The target is a bAvd-like domain-containing protein.

Target sequence: MNNLDIPILQKTYELCKLFHQYSEKFPKKDRFTIGQRCENHILILLESVIYASKSAKDNKARLLFEISVKLDTLKILIRLLKEVKTIDLKQYAHLEECVFEIGKMLGGWIKFVH

The binder is an antibody Fv, starting as: VH: EVQLVQSGAEVKKPGSSVKVSCKASGGSLLSFILSWVRQAPGQGLEWMGGIIPAFDDTNYAQKFQGRVTITADESTSTAYMELSSLRSEDTAVYYCARAPDDDPVFLDSWGQGTLVTVSS VL: NFMLTQPHSVSESPGKTVTISCTRSSGSIGDYNVYWYQQRPGSAPTTVIYRNTNRFSGVPDRFSGSIDSSSNSASLTISGLKTEDEADYYCQSTGDSETRIVFGGGTKLTVL

In silico complex, binder last:
């Protein structure tokens, strides 16, 4: 089984790639501060989804809730990047679309395991 | 479009078990959720349980907990529902149905159904 | 736990309009999505409406779904009735954590 064939993991991986591409053009002051924080957060999100996928059923509800908190935090960080003009409105819309799609799949997974 | 093809009709004795298969084609089994729904003759639809094949996560309706086992085999793109300790009231058409991974309750594609008859 | 109550049967003449109700016994109908399925005799169910109001692919625009919060119900409306619309119709919704998929009892539509 290839983890990247799993839709939520595929979309999270795509988010990682998209953010990395955008971060290459960030002003230096942003790239190594709020930009790096946001990129690390996305990588932790990817790791958390993989971890939850391999965890026993009695742990999954808690782990999925923790992922939902991380996703909400990411929404705030991406909004901060837009508000301080590190990313433009088009980049913001693309990142938000990915986060929204991940959120829909996560919500479905949370509902299924409860 | 995903197509779901189920195994053929079965006749069973009370107390035995039945295992119905549901083979998916036209899409990856890993990309959706499968549910099992039954319909007794002249009756309505009744949800039995479901599985996310990608994570091997299952849930079961309380009525069937302990009697139903839902599994999936990704290598053959086939899901299975096994119902044990059969009674005459388990006579029904059993459907598999798929849900998209972002809406686990939306049954957007259905198998053709499998008639299971339980008789002495 | 909750129930979805549908009329047992409805009938109407070709060309007319019929509405099939689906009343939720507890929880607000507006807090959950409602789905509608059509089942012709001897066939598996097929999707008509998903997420309250959206027509599924291939479903004619004479089928519509709606929500009425005041009566805590959903409705399937079929205008311009055709004889091929004669079928059983089921609503479906979900609830809180323990009630994943619940179907209404079904409504037999007869087109005279």
């Amino acid at each position: 089984m290839n983890n990247l064939d799993i839709p939520i993991l595929q979309k999270t991986y795509e988010l990682c790639k998209l953010f990395h591409q955008y971060s290459e053009k960030f002003p230096k002051k942003d790239r190594f501060t709020i930009g790096q924080r946001c990129e690390n957060h996305i990588l932790i999100l990817l790791e958390s989804v993989i971890y939850a996928s391999k965890s026993a059923k009695d742990n999954k509800a808690r782990l999925l809730f923790e992922i939902s908190v991380k996703l909400d935090t990411l929404k705030i960080l991406i909004r901060l990047l837009k508000e301080v003009k590190t990313i433009d409105l088009k980049q913001y819309a693309h990142l938000e679309e990915c986060v929204f799609e991940i959120g829909k799949m996560l919500g479905g997974w949370i509902k299924f395991v409860h | 479009e995903v197509q779901l093809v189920q195994s053929g009709a079965e006749v069973k004795k009370p107390g035995s078990s039945v295992k119905v298969s549901c083979k998916a084609s036209g899409g990856s089994l890993l990309s959706f959720i499968l549910s099992w729904v039954r319909q007794a003759p002249g009756q309505g639809l009744e949800w039995m349980g479901g599985i996310i094949p990608a994570f091997d996560d299952t849930n079961y309706a309380q009525k069937f907990q302990g009697r139903v086992t839902i599994t999936a085999d990704e290598s053959t793109s086939t899901a299975y529902m096994e119902l044990s300790s059969l009674r005459s009231e388990d006579t029904a058409v059993y459907y598999c149905a798929r849900a998209p991974d972002d809406d686990p309750v939306f049954l957007d594609s259905w198998g053709q159904g499998t008639l299971v008859t339980v008789s002495s | 736990n909750f129930m979805l109550t549908q009329p047992h049967s409805v009938s109407e003449s070709p060309g007319k309009t019929v509405t099939i109700s689906c009343t939720r016994s507890s929880g607000s109908i507006g807090d959950y999505n409602v789905y509608w399925y059509q089942q012709r005799p001897g066939s598996a169910p097929t999707t008509v409406i998903y997420r309250n109001t959206n027509r599924f692919s291939g479903v004619p625009d004479r089928f519509s779904g709606s929500i009425d919060s005041s009566s805590n119900s959903a409705s399937l409306t079929i205008s311009g009735l055709k004889t091929e619309d004669e079928a059983d119709y089921y609503c479906q919704s979900t609830g809180d954590s323990e009630t994943r998929i619940v179907f209404g009892g079904g409504t037999k539509l007869t087109v005279l």

The site is mostly helical, combining hydrophobic residues (I6, P7, M105, W109, F112) with lysines (K57, K60, K104, K111). Target residues have no prefix, while H: and L: mark the binder's heavy and light chains, each numbered sequentially. All structures and outcomes are computed predictions, not laboratory measurements. Each mutant is made from and compared with the reference, the best design so far.

## Mutant 1

Q: What happens with I to E at position H:33 and P to L at position H:104?

A: The pair is expected to hurt. H:I33 rests against F112 and H:P104 against G108 and K111, but the mutant cannot be placed reliably. A charge beside the aromatic ring, or a loop missing its proline, could be responsible.

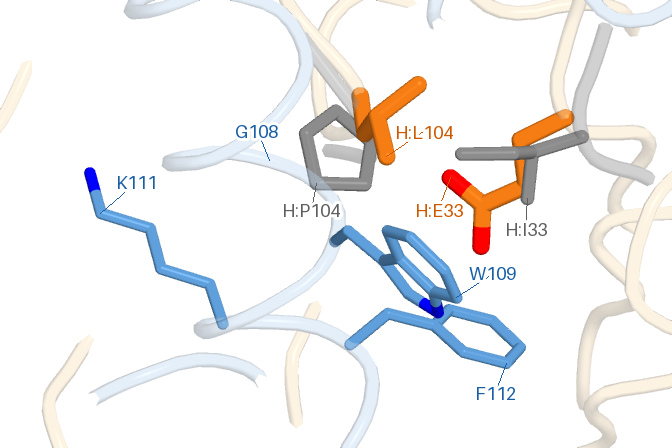
H:I33E and H:P104L near G108, K111 and F112, with old side chains gray, new ones orange and target residues blue. Each close-up shows one of several predicted models, with close polar atoms joined by dashes; the discussion ignores those that don't recur across predictions.

## Mutant 2

Q: What about T to E at position H:58 with N to W at position H:59?

A: This is predicted to destabilize the complex. The H:T58 backbone hydrogen-bonds to K57, and H:N59 to the F112 backbone. The new arrangement is uncertain, though bulky tryptophan may be unable to reproduce asparagine's bond.

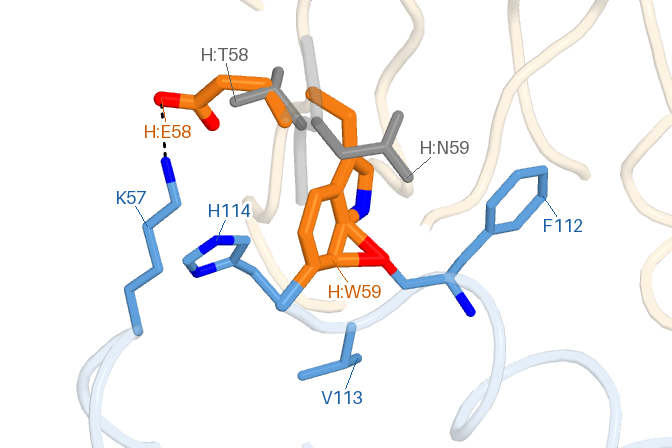
H:T58E and H:N59W near K57 and F112.

## Mutant 3

Q: How do L to I at position H:30 and A to D at position H:54 fare?

A: They are expected to hurt. H:L30 touches M1 and H:A54 touches I6, while their replacements' contacts are unresolved. Aspartate may be poorly suited to a hydrophobic neighbor like I6.

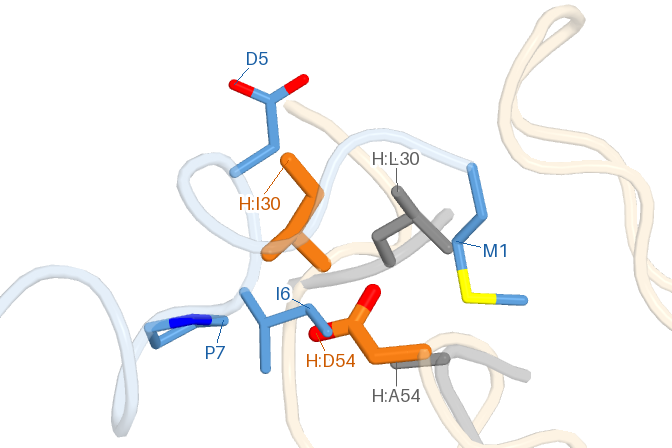
H:L30I and H:A54D near M1 and I6.

## Mutant 4

Q: What follows from P to N at position H:104 and R to W at position L:100?

A: Destabilization is predicted. In the reference, H:P104 meets G108 and K111, and L:R100 hydrogen-bonds to the backbone of K111, F112 and H114. With no dependable mutant structure, either substitution could be the cause.

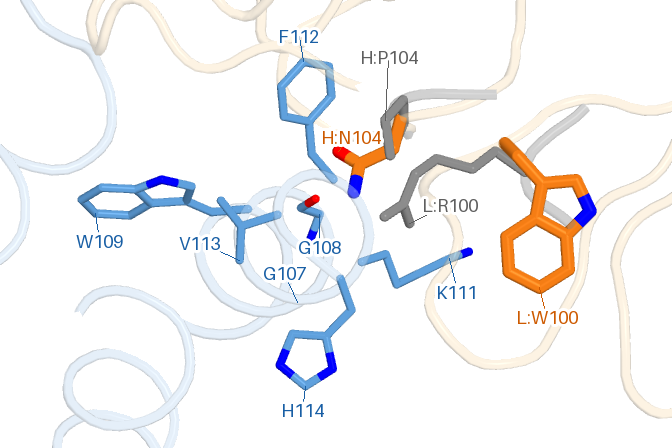
H:P104N and L:R100W, laid onto the reference pose, near G108, K111, F112 and H114.

## Mutant 5

Q: And A to L at position H:54 with N to M at position H:59?

A: These mutations are expected to hurt, and leave the binding geometry unclear. Leucine may crowd I6 where alanine fits, and methionine lacks the amide that likely bonds to the F112 backbone.

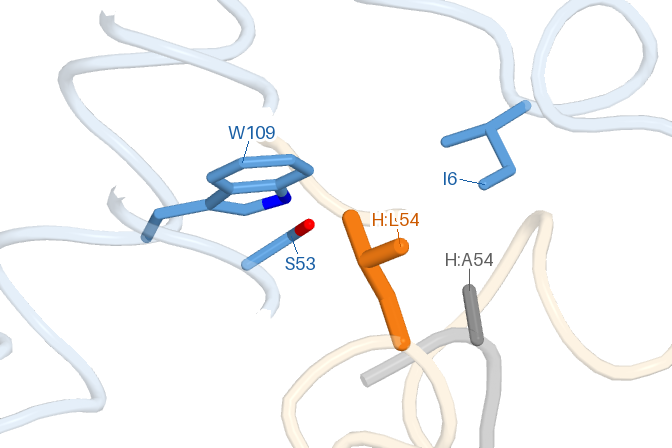
H:A54L near I6, S53 and W109.

## Mutant 6

Q: What do F to L at position H:55 and D to L at position H:101 do?

A: They are predicted to stabilize the complex, and both enter the reference. H:L55 keeps S53 and W109 but loses I6. H:L101 retains M105 and adds P7, suggesting that this nonpolar patch prefers leucine to a charge, although neither mutation is tested alone.

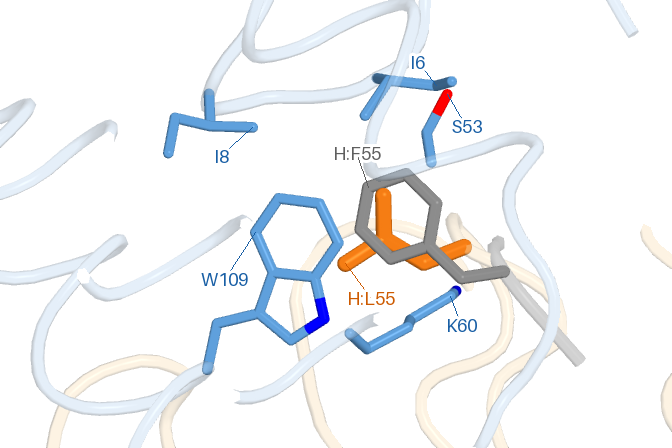
H:F55L near I6, S53 and W109.

## Mutant 7

Q: How about S to F at position H:31 with N to L at position H:59?

A: This is expected to hurt badly. H:S31 only grazes P7, whereas H:N59 both touches and hydrogen-bonds to F112. No trustworthy pose emerges, but losing the amide may again be costly.

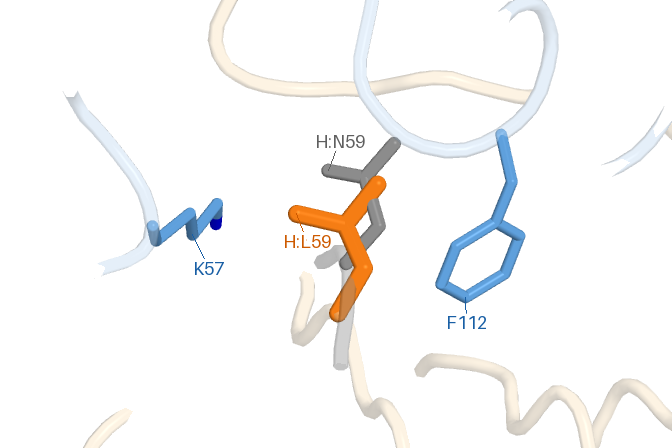
H:N59L near K57 and F112.

## Mutant 8

Q: What comes of S to D at position H:31 and T to L at position L:99?

A: The pair is expected to help greatly and is carried forward. L:T99 has no stable contact, but L:L99 lies against K111 and F112 and makes a backbone-to-backbone hydrogen bond with K111. L:T94 now touches and hydrogen-bonds to K111, and H:L55 regains I6. Leucine may seat the light-chain loop. H:D31 still only brushes P7, but could contribute too.

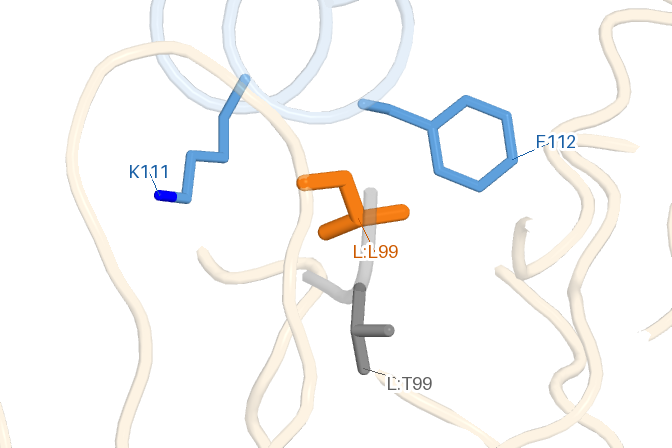
L:T99L near K111 and F112, with the old binder laid onto the new pose.

## Mutant 9

Q: What is the effect of D to E at position H:102 and L to S at position L:99?

A: They are predicted to destabilize the complex sharply. H:E102 still touches K104 but loses aspartate's salt bridge. L:S99 gives up K111 and F112, perhaps being too small and polar. L:T94 also releases K111, and H:D57 loses its packing against K60.

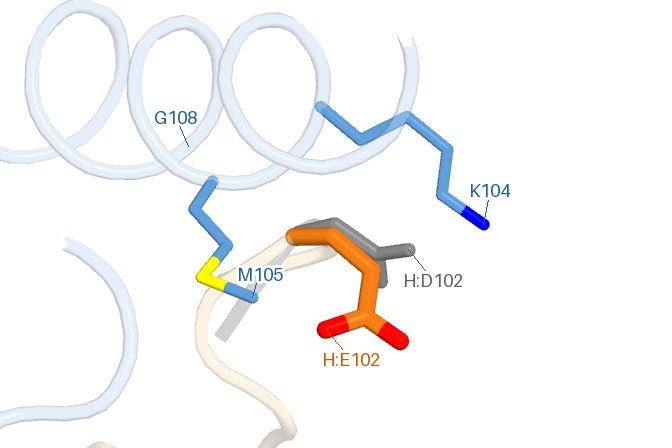
H:D102E near K104, M105 and G108.

## Mutant 10

Q: What if D to S at position H:57 accompanies D to E at position H:102?

A: A large destabilization is predicted. H:D57 forms a salt bridge with K60 and a hydrogen bond to W109, while H:D102 pairs with K104. The mutant's placement is uncertain, but both charge pairs may suffer.

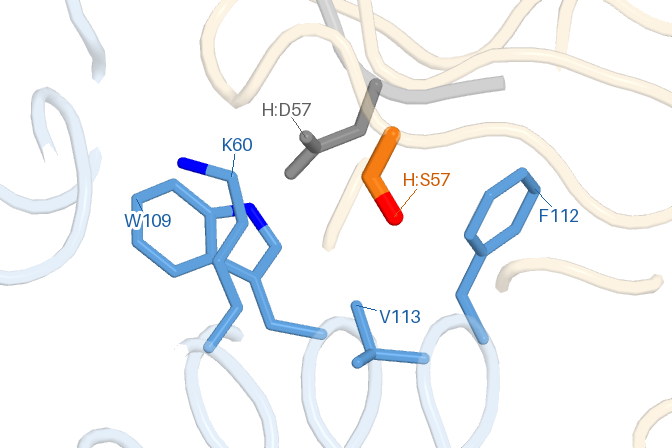
H:D57S near K60, W109 and F112.

## Mutant 11

Q: Where do L to Y at position H:30 and D to T at position H:31 lead?

A: They are expected to hurt considerably. H:Y30 meets M1, whereas the reference's leucine meets D5. H:T31 skims P7 as aspartate does, and L:T94 loses its hydrogen bond to K111. These modest shifts hardly explain so large an effect.

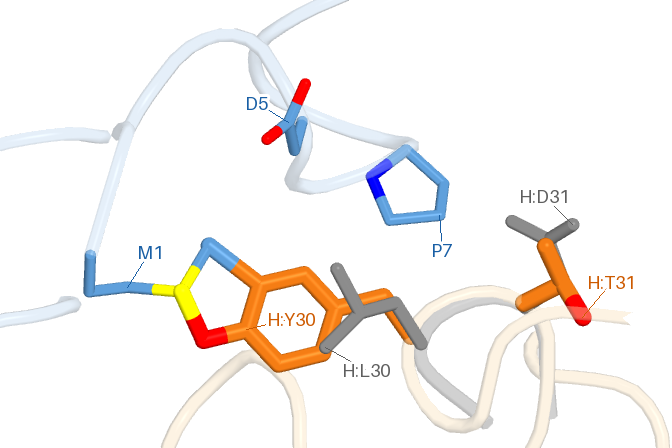
H:L30Y and H:D31T near M1, D5 and P7.

## Mutant 12

Q: What about I to V at position H:52 plus L to H at position H:101?

A: The combination is predicted to destabilize the complex strongly, with no reliable geometry. Shorter valine may miss isoleucine's contact with F112, and polar histidine may suit P7 less than leucine does.

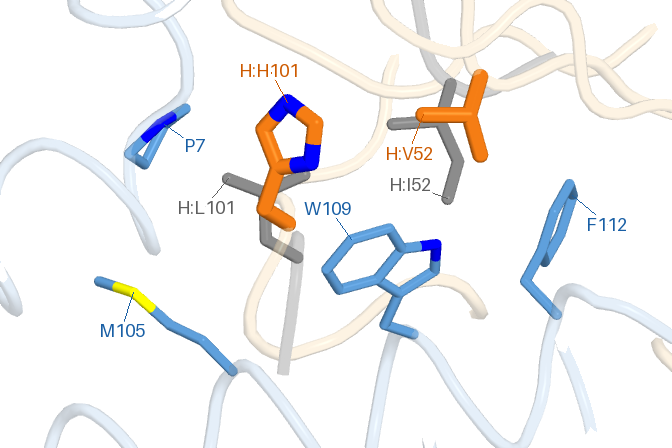
H:I52V and H:L101H near P7, M105, W109 and F112.

## Mutant 13

Q: How do D to N at position H:31 and T to M at position H:58 turn out?

A: Together they are expected to hurt a great deal. H:M58 keeps the backbone bond to K57, and H:N31 stays marginal, grazing D5 as well as P7. The harm may be indirect: H:P104 loses F112, and L:T94 its hydrogen bond to K111.

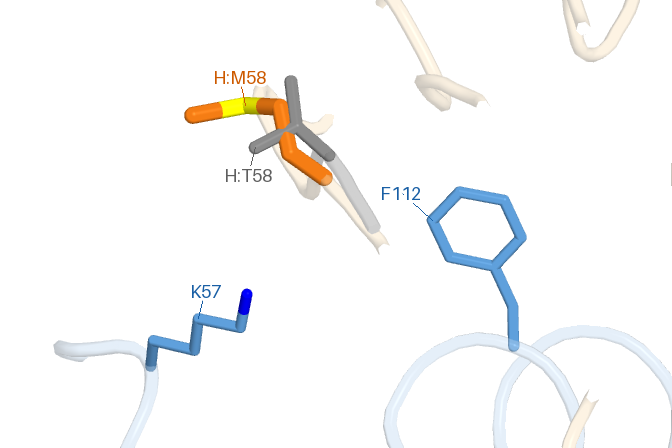
H:T58M near K57 and F112.

## Mutant 14

Q: What results from L to F at position H:55 and R to L at position L:100?

A: This is expected to help, and becomes the reference. H:F55 meets I6, S53 and W109, as leucine does. L:R100 has no lasting contact by this stage, whereas L:L100 nestles against K111 and F112, plausibly a better nonpolar fit. H:L101 regains M105, though L:L99 loses F112.

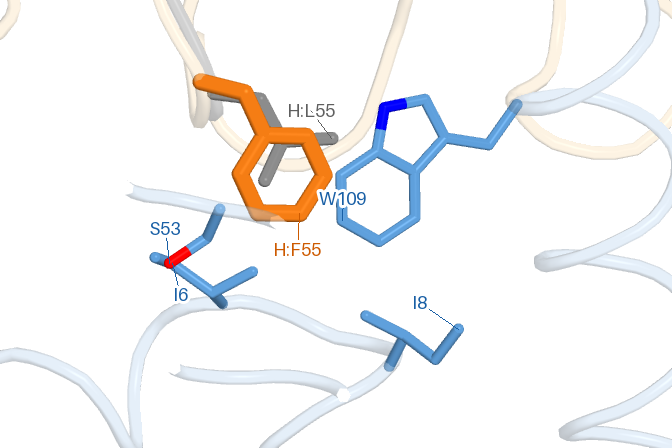
H:L55F near I6, S53 and W109.

## Mutant 15

Q: What happens with F to L at position H:55 and D to M at position H:57?

A: Strong destabilization is predicted. H:L55 trades I6 for K60. H:M57 touches K57, K60 and V113 but lacks the K60 salt bridge and W109 hydrogen bond. Since earlier references tolerate H:L55, losing aspartate is the likelier cause.

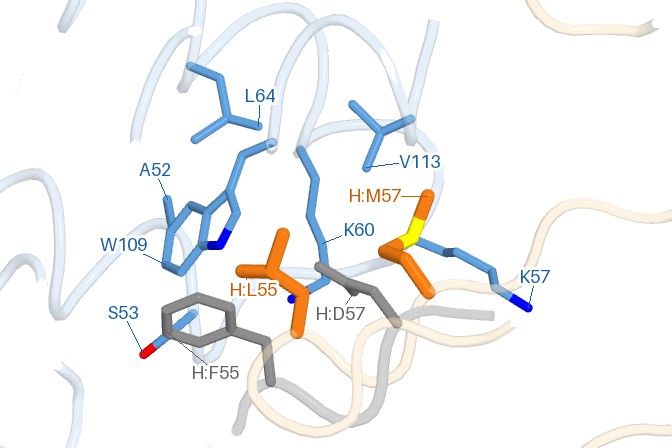
H:F55L and H:D57M near S53, K57, K60, W109 and V113.

## What the target wants

The best design is mutant 14, predicted to form a far more stable complex than the start. It carries H:D31, H:L101, L:L99 and L:L100, with H:F55 restored.

Final sequence: VH: EVQLVQSGAEVKKPGSSVKVSCKASGGSLLDFILSWVRQAPGQGLEWMGGIIPAFDDTNYAQKFQGRVTITADESTSTAYMELSSLRSEDTAVYYCARAPLDDPVFLDSWGQGTLVTVSS VL: NFMLTQPHSVSESPGKTVTISCTRSSGSIGDYNVYWYQQRPGSAPTTVIYRNTNRFSGVPDRFSGSIDSSSNSASLTISGLKTEDEADYYCQSTGDSELLIVFGGGTKLTVL

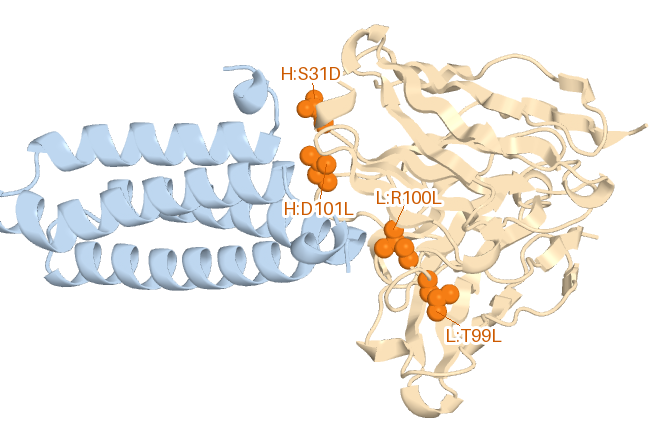
The final complex, with the target pale blue, the binder pale orange and side chains differing from the start as orange spheres.

The predictions favor hydrophobic cover for the target's nonpolar surface: H:I33 and H:I52 at F112, H:F55 at I6 and W109, H:L101 at P7 and M105, and H:P104 with leucines at L:99 and L:100 around K111 and F112. They also favor precise polar partners: H:D57 for K60 and W109, H:N59 for the F112 backbone, L:T94 for K111, and aspartate at H:102 beside K104. H:D31 seems worth keeping, though its contacts do not show why.

Because the mutations come in pairs, each preference is an inference. The predictions argue against placing charges at H:33 or H:54, enlarging H:A54, lengthening H:D102, or exchanging H:D57 or H:N59 for hydrophobic bulk.